A phenylalanine set in a proline-rich loop marks this site on XerC, a site-specific tyrosine recombinase from Streptomyces. Beside the loop lie helices bearing both hydrophobic and acidic side chains. The binder is a 66-residue minibinder that meets this surface with two helices. All structures and binding effects described here come from computation, and none has been measured in the laboratory.

Target sequence: MTIEPVTEPGSWGALRVPRARVVPLSAPPASYTAAVERYLTGAGIAKSSARIYRISLTTWGWMLAGEPAPTGPARRGAKPPVFPVPAIDDPALPEVLAELAAARADETDADTVNRELSIARKAIGWWQRQGWIVGDPTIGIERRPAPPDRTKALAEKGCR

Starting binder: QSSSSRRRRRRRRRLMRRIFAEFMKRAREYNQAAQAGGGESYEEAYRKFQEALREFRRQREEVRRQ

The predicted pose of the binder on its target:
Amino acid sequence: MTIEPVTEPGSWGALRVPRARVVPLSAPPASYTAAVERYLTGAGIAKSSARIYRISLTTWGWMLAGEPAPTGPARRGAKPPVFPVPAIDDPALPEVLAELAAARADETDADTVNRELSIARKAIGWWQRQGWIVGDPTIGIERRPAPPDRTKALAEKGCR
Amino acid sequence: QSSSSRRRRRRRRRLMRRIFAEFMKRAREYNQAAQAGGGESYEEAYRKFQEALREFRRQREEVRRQ
């Protein structure tokens, strides 16, 4: 029986985290992008995977903040969106994500959408363990089958 | 003819896309206001996103009734 609610380093001295009011190990990140970086570092994501995970999670962060992800040269100067992490728990977010997944599937192939959602679920699970969110808004999104005409999709670079 | 059924489905798709685009616009506006640091807190951004999400649900429900 150990004191798990109080693991945050710093000058806690005689102070302890109230049990009825859970304080995360650190304050929730100010932005979704910061939460992504905390996940990539804190969950021990291998360097070879981290680039793909960051691109995937960042793309979805832009879409959640009401913008398509920047492409090409626009990526270099783009400021990250400030999407509030607790909004992930909003009861409407599963429906928002379902719409985003459908729109995403119109822009890229099914394998890409499925991979992006798998990565999102892993990040969500890690954020749940940090106490920043409670639910999983991806629970109602189905896996998409691969497109039957892959040659045309590849010519369009997975668009359709 | 069955053209009314196809027309109804197209109208529903357009309305759904418009509702979703309006939600995305609101999300962008709240995000940009929070980025500007106009004194707002994380909690205020959360409340504004919650309102936008509630409006999105209300509008979707209305479209579903059609």

Each variant is built on and compared with the parent, the best design up to that point. Residues belong to the binder unless labelled as the target's.

## Variant 1: N31A, Q50R, L53M

With N31A, Q50R and L53M, the interface is predicted to bind worse. In the parent, N31 on helix 1 hydrogen-bonds to the backbone of target V82, which an alanine side chain cannot do. On helix 2, Q50 only grazes target D90, and L53 rests against target D90 and A92. The variant has no reliable placement, so the loss cannot be traced to one change.

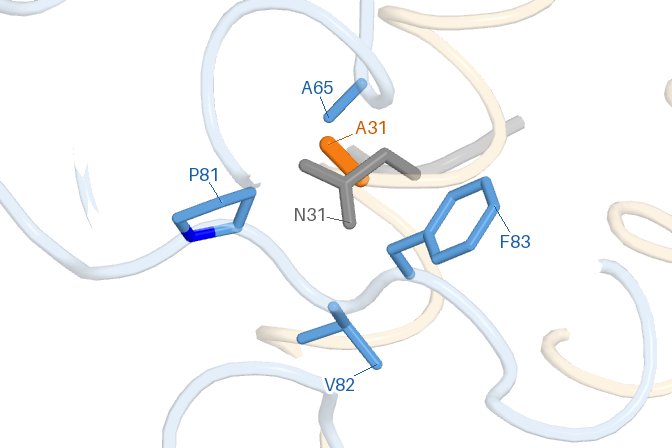
N31A, laid onto the parent's pose, with the old side chain in gray, the new one in orange and target A65, P81, V82 and F83 in blue. In every panel, a dashed line is a polar contact in that particular model; the discussion ignores those that don't recur across predictions.

## Variant 2: F20Y, Y42M

F20Y with Y42M presumably makes the binder inferior to the parent. F20 on helix 1 lies against target E99 and L100, and Y42 on helix 2 against target P84 and P86. A new hydroxyl beside leucine or a lost ring beside the prolines could be costly, but the pose is too uncertain to tell.

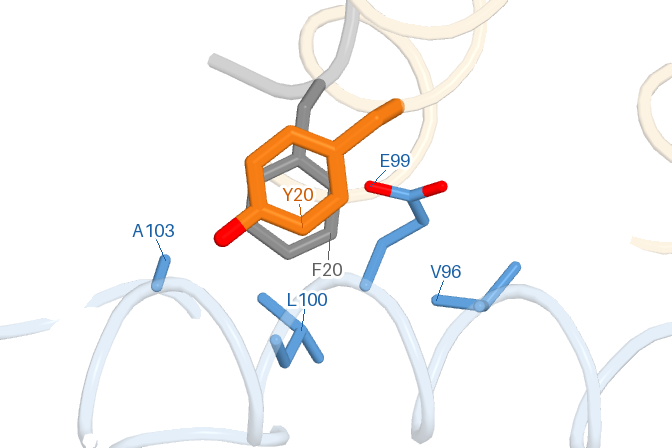
F20Y with target V96, E99, L100 and A103.

## Variant 3: M24I, Y42F, F49S

Together, M24I, Y42F and F49S reduce predicted binding and leave no dependable pose. The parent's M24 touches target G66 and L100, while Y42 and F49 cover the proline-rich loop. Serine cannot replace the broad face that F49 presents to target F83, P84 and A87, though the other changes may also contribute.

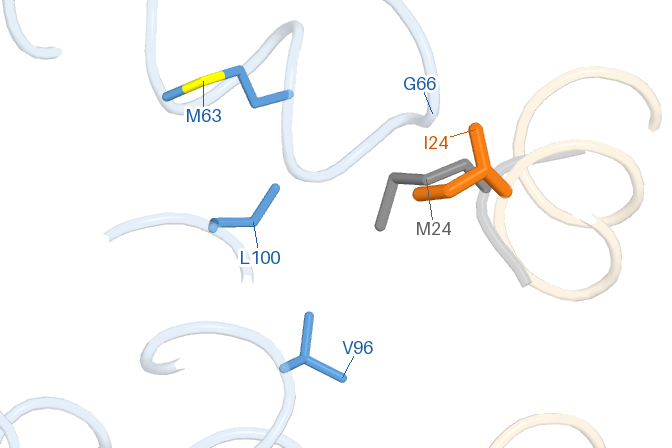
M24I, laid onto the parent's pose, with target M63, G66, V96 and L100.

## Variant 4: N31W, Q50H

The N31W, Q50H variant is modelled as a worse binder than the parent, with an uncertain position on the target. Tryptophan may be too bulky where N31 fits against target A65, P81 and V82. Q50 makes little contact, but its replacement is not tested alone.

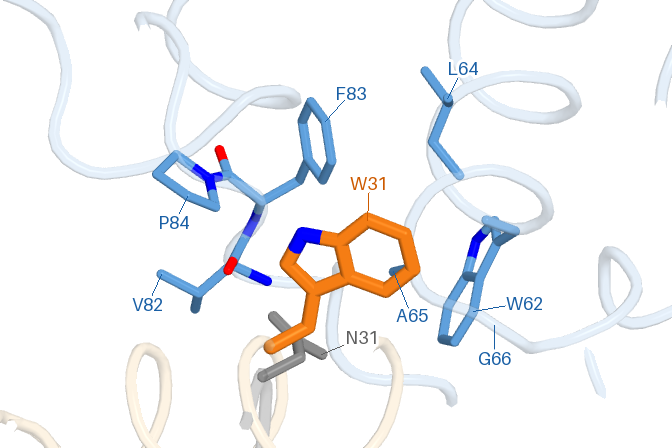
N31W, laid onto the parent's pose, with target residues including A65, V82 and F83.

## Variant 5: R60Y

If you make R60Y, predicted binding goes down. R60 on helix 2 forms salt bridges with target E95 and E99. The variant gives no trustworthy pose, and the missing positive charge beside these glutamates is a likely cause.

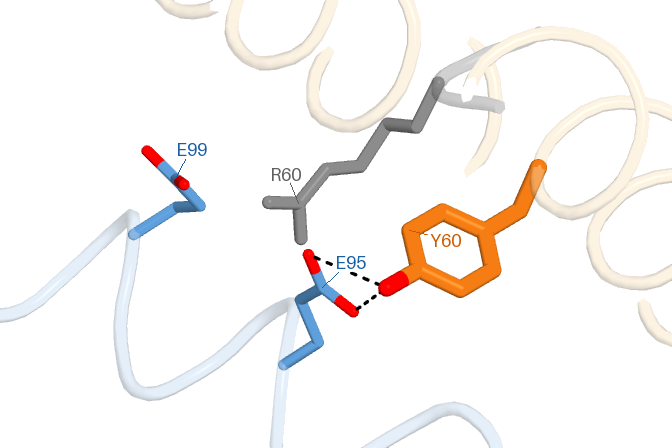
R60Y with target E95 and E99.

## Variant 6: R28Q, R57K

With R28Q and R57K, computed recognition of the target is poorer. R28 on helix 1 forms a salt bridge with target E67, which neutral glutamine cannot keep. Lysine preserves the charge of R57, which touches target A92. R28Q looks the more disruptive change, but no reliable pose confirms this.

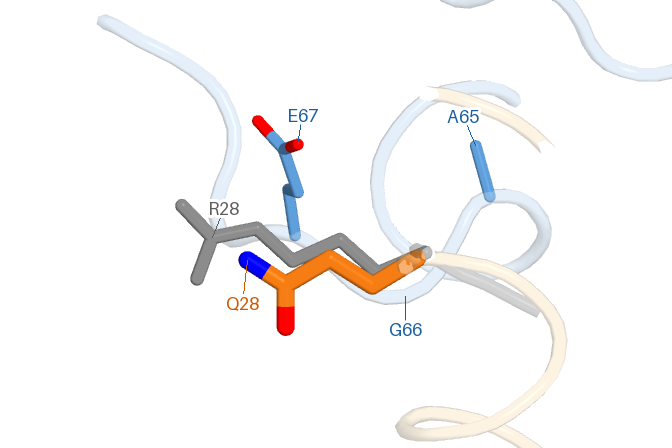
R28Q with target A65, G66 and E67.

## Variant 7: R57S

The R57S variant is expected to bind about as well as the parent. Serine trades arginine's packing against target A92 for a hydrogen bond to target E95, and N31 loses its packing against target V82. Position 57 apparently does not need a positive charge. The starting design remains the parent.

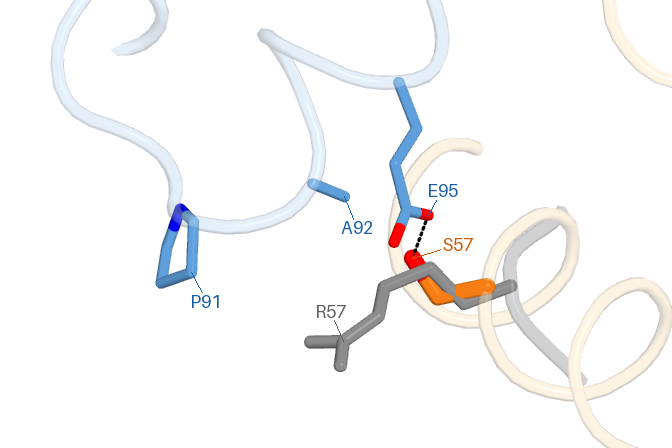
R57S with target P91, A92 and E95.

## Variant 8: F20L, A45I, F49Y

F20L, A45I and F49Y together make the binder far superior to the parent in the prediction. Y49 keeps a ring against target F83 and gains a hydrogen bond to the backbone of target L64. L20 covers target E99 and L100 as phenylalanine did. A45 only brushed target P84, and I45 makes no persistent contact here. Elsewhere, L53 reaches target L93, and R57 bonds to the backbone of target P91.

The tyrosine hydroxyl is a plausible contributor, since it adds a polar anchor without giving up the ring, but this variant cannot separate the changes. All three carry forward.

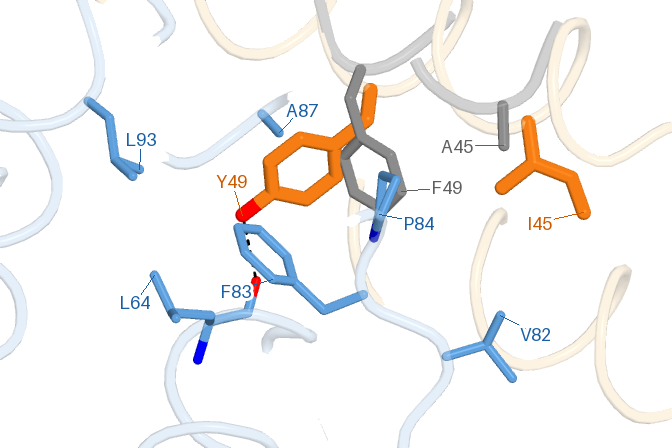
F49Y and A45I with target L64, V82, F83, P84, A87 and L93.

## Variant 9: L53F

L53F boosts predicted binding. Leucine touches target D90, L93 and V96, and phenylalanine keeps these while also reaching target F83 and A92. The larger ring probably fills the hydrophobic space between the target's loop and helix more completely. Y42 also gains contact with target F83, while R57 loses its bond to target P91. This variant becomes the parent.

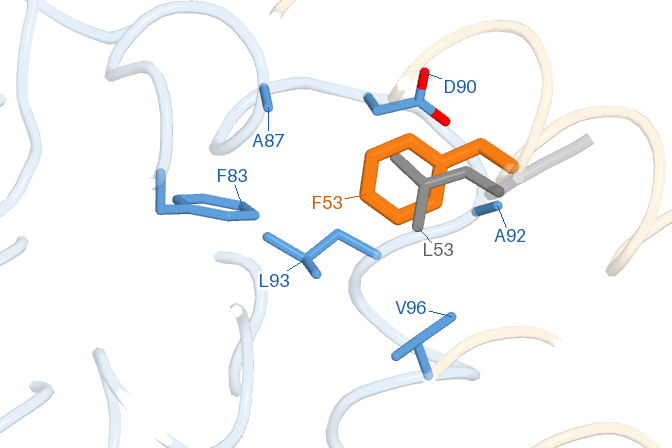
L53F with target F83, A87, D90, A92, L93 and V96.

## Variant 10: F56H

The F56H variant is predicted to be a far worse binder than the parent. F56 on helix 2 lies against target E95 and V96, whereas histidine makes no lasting contact and the binder adopts a different pose. A smaller, more polar ring seems a poor cover for the valine, suggesting that F56 helps hold the binder in place.

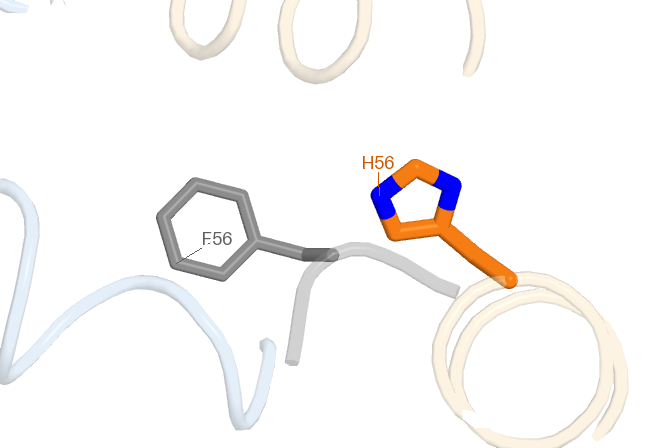
F56H, with the parent laid onto the new pose and no target residue near enough to draw.

## Variant 11: Y49F

If you reverse the earlier change with Y49F, computed binding goes down. The ring still meets target F83 and P84, but the hydrogen bonds to the backbone of target L64 and V82 disappear. As only the hydroxyl is removed, it appears to be useful in this parent.

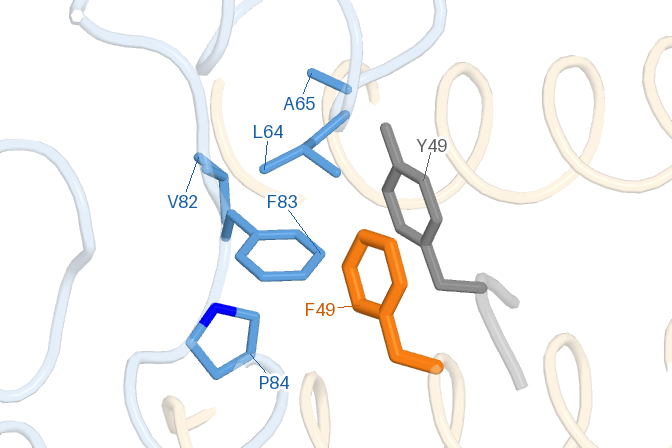
Y49F with target L64, A65, V82, F83 and P84.

## Variant 12: F23L, I45Y

With F23L and I45Y, predicted recognition is poorer. L23 on helix 1 still touches target V96. In the present parent, I45 sits against target V82 and P84, but tyrosine keeps only V82, and Y49 loses its bond to target L64. The larger residue may unsettle neighbouring Y49, although the smaller side chain at 23 could also matter.

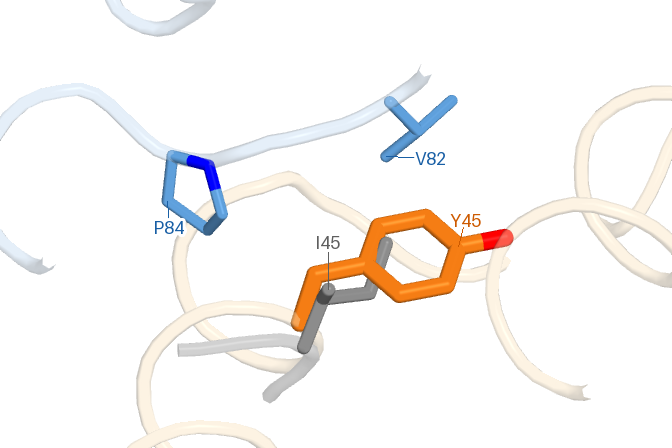
I45Y with target V82 and P84.

## Variant 13: F53L, R60F

With F53L and R60F, the interface is expected to bind worse. Leucine gives up contact with target F83, L93 and V96. F60 still touches target E95 but cannot form arginine's salt bridge. Both losses agree with the earlier single changes at these positions.

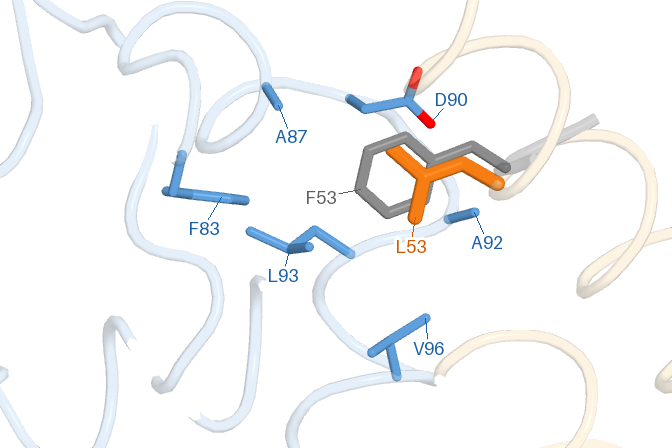
F53L with target F83, A87, D90, A92, L93 and V96.

## Variant 14: A27V

A27V presumably leaves the binder inferior to the parent. Both side chains touch target A65 from helix 1, but with valine the backbone hydrogen bond between R28 and target A65 is lost, as is a bond from N31 to target E67. The branched side chain probably obstructs the close approach that alanine allows.

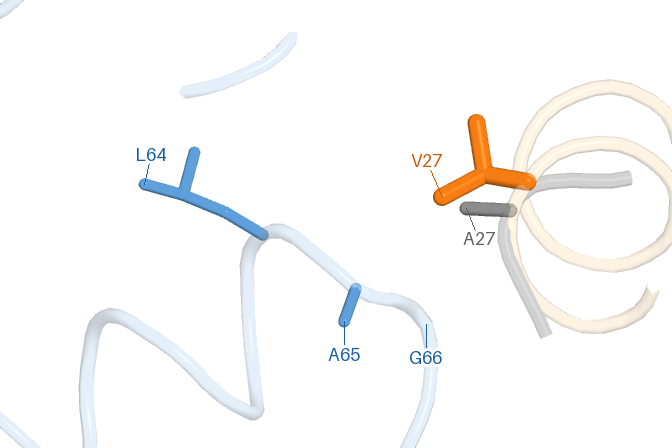
A27V with target L64, A65 and G66.

## Variant 15: Q35M, Y42L, Y49F

Combined, Q35M, Y42L and Y49F do not appreciably alter predicted binding, and the parent stays. M35 touches target K79 but loses glutamine's hydrogen bonds to target K79 and P80. L42 keeps target A30 and S31 while letting go of the proline-rich loop, and F49 again lacks the hydroxyl's bonds.

R57 gains a salt bridge with target E95 and a bond to the backbone of target P91, which may compensate. The contacts do not fully explain why Y49F is tolerated in this combination.

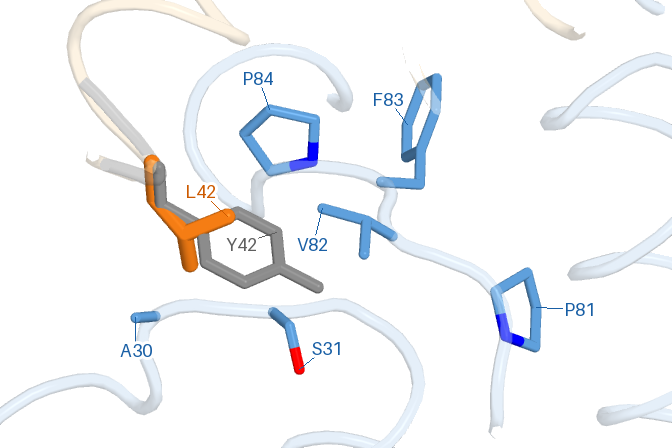
Y42L with target A30, S31, P81, V82, F83 and P84.

## Variant 16: Q35N, R57M

The Q35N, R57M variant is modelled as a better binder than the parent. The shorter N35 keeps the packing and backbone hydrogen bond with target K79 but loses the bond to target P80. M57 retains target A92 and adds packing against target E95, where its flexible, nonpolar chain may lie along the glutamate's carbons. Y49 keeps its bond to target L64 but not V82. Neither change is isolated, and both carry forward.

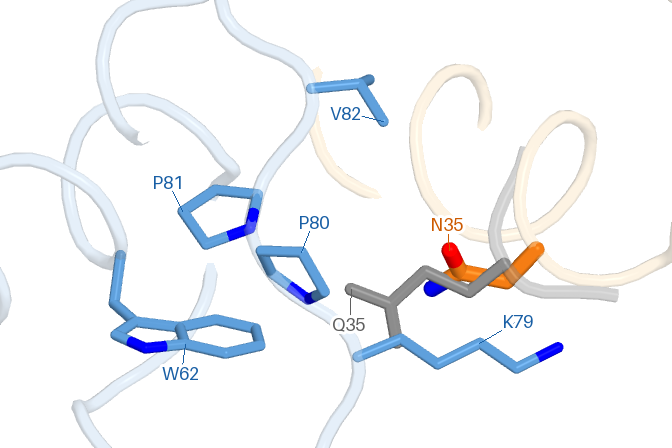
Q35N with target W62, K79, P80, P81 and V82.

## Variant 17: N35Q, Y46L

If you make N35Q and Y46L, predicted binding stays put, and the parent is kept. Glutamine restores the bond to the backbone of target P80. L46 on helix 2 covers target P84, P86 and A87 just as tyrosine does, so hydrophobic bulk may be enough there.

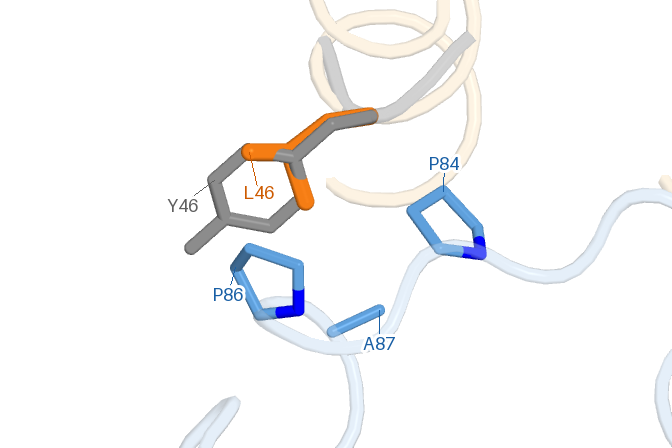
Y46L with target P84, P86 and A87.

## Variant 18: M16K

With M16K, computed recognition is essentially intact, and the parent is again kept. On helix 1, lysine lies against target E99 as methionine does, without forming a salt bridge. R60 gains one with that glutamate but loses its packing against target E95. The added charge brings no evident benefit.

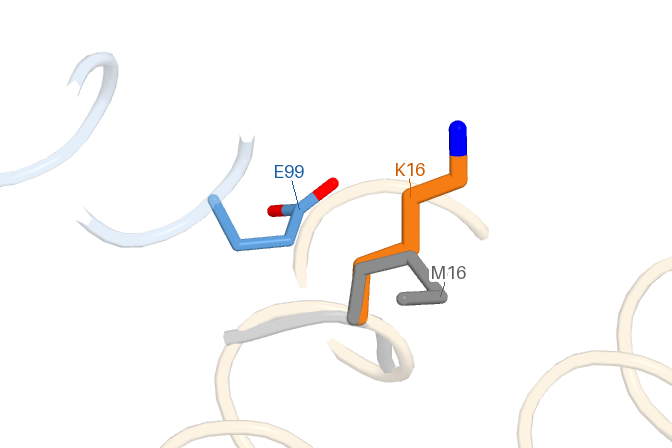
M16K with target E99.

## The best design

The best design is variant 16, which carries F20L, Q35N, A45I, F49Y, L53F and R57M. It is predicted to bind far better than the starting design, with a confidently modelled interface.

Final sequence: QSSSSRRRRRRRRRLMRRILAEFMKRAREYNQAANAGGGESYEEIYRKYQEAFREFMRQREEVRRQ

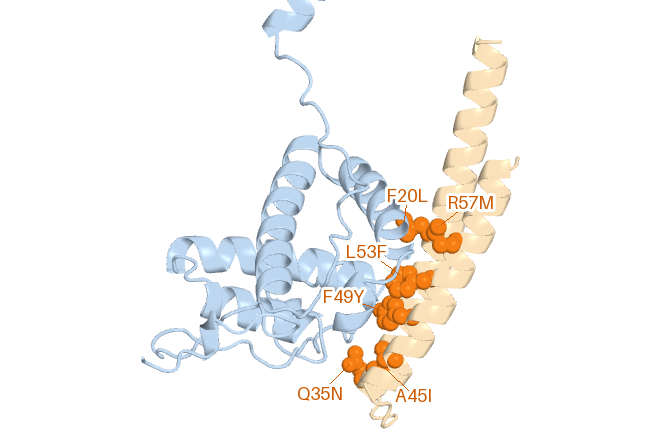
The final complex, with the target in pale blue, the binder in pale orange and the side chains that differ from the start as orange spheres.

## What this target wants

The predictions favor an aromatic face on helix 2. F53 spans target F83, L93 and V96, and F56 covers target V96. Y49 combines packing on target F83 with a hydrogen bond to the backbone of target L64, although one combination does without its hydroxyl. Beside them, a positive residue at 60 suits target E95.

On helix 1, the predictions favor a small residue at 27, so that the backbone can approach target A65. The best design also has L20 and M24 against target L100, N31 bonded to target V82 and, on helix 2, I45 against the loop, but these positions are tested only in combinations. Positions 16, 35, 46 and 57 appear more tolerant.

The changes to avoid, by these predictions, are histidine at 56, leucine at 53, valine at 27 and an uncharged aromatic residue at 60.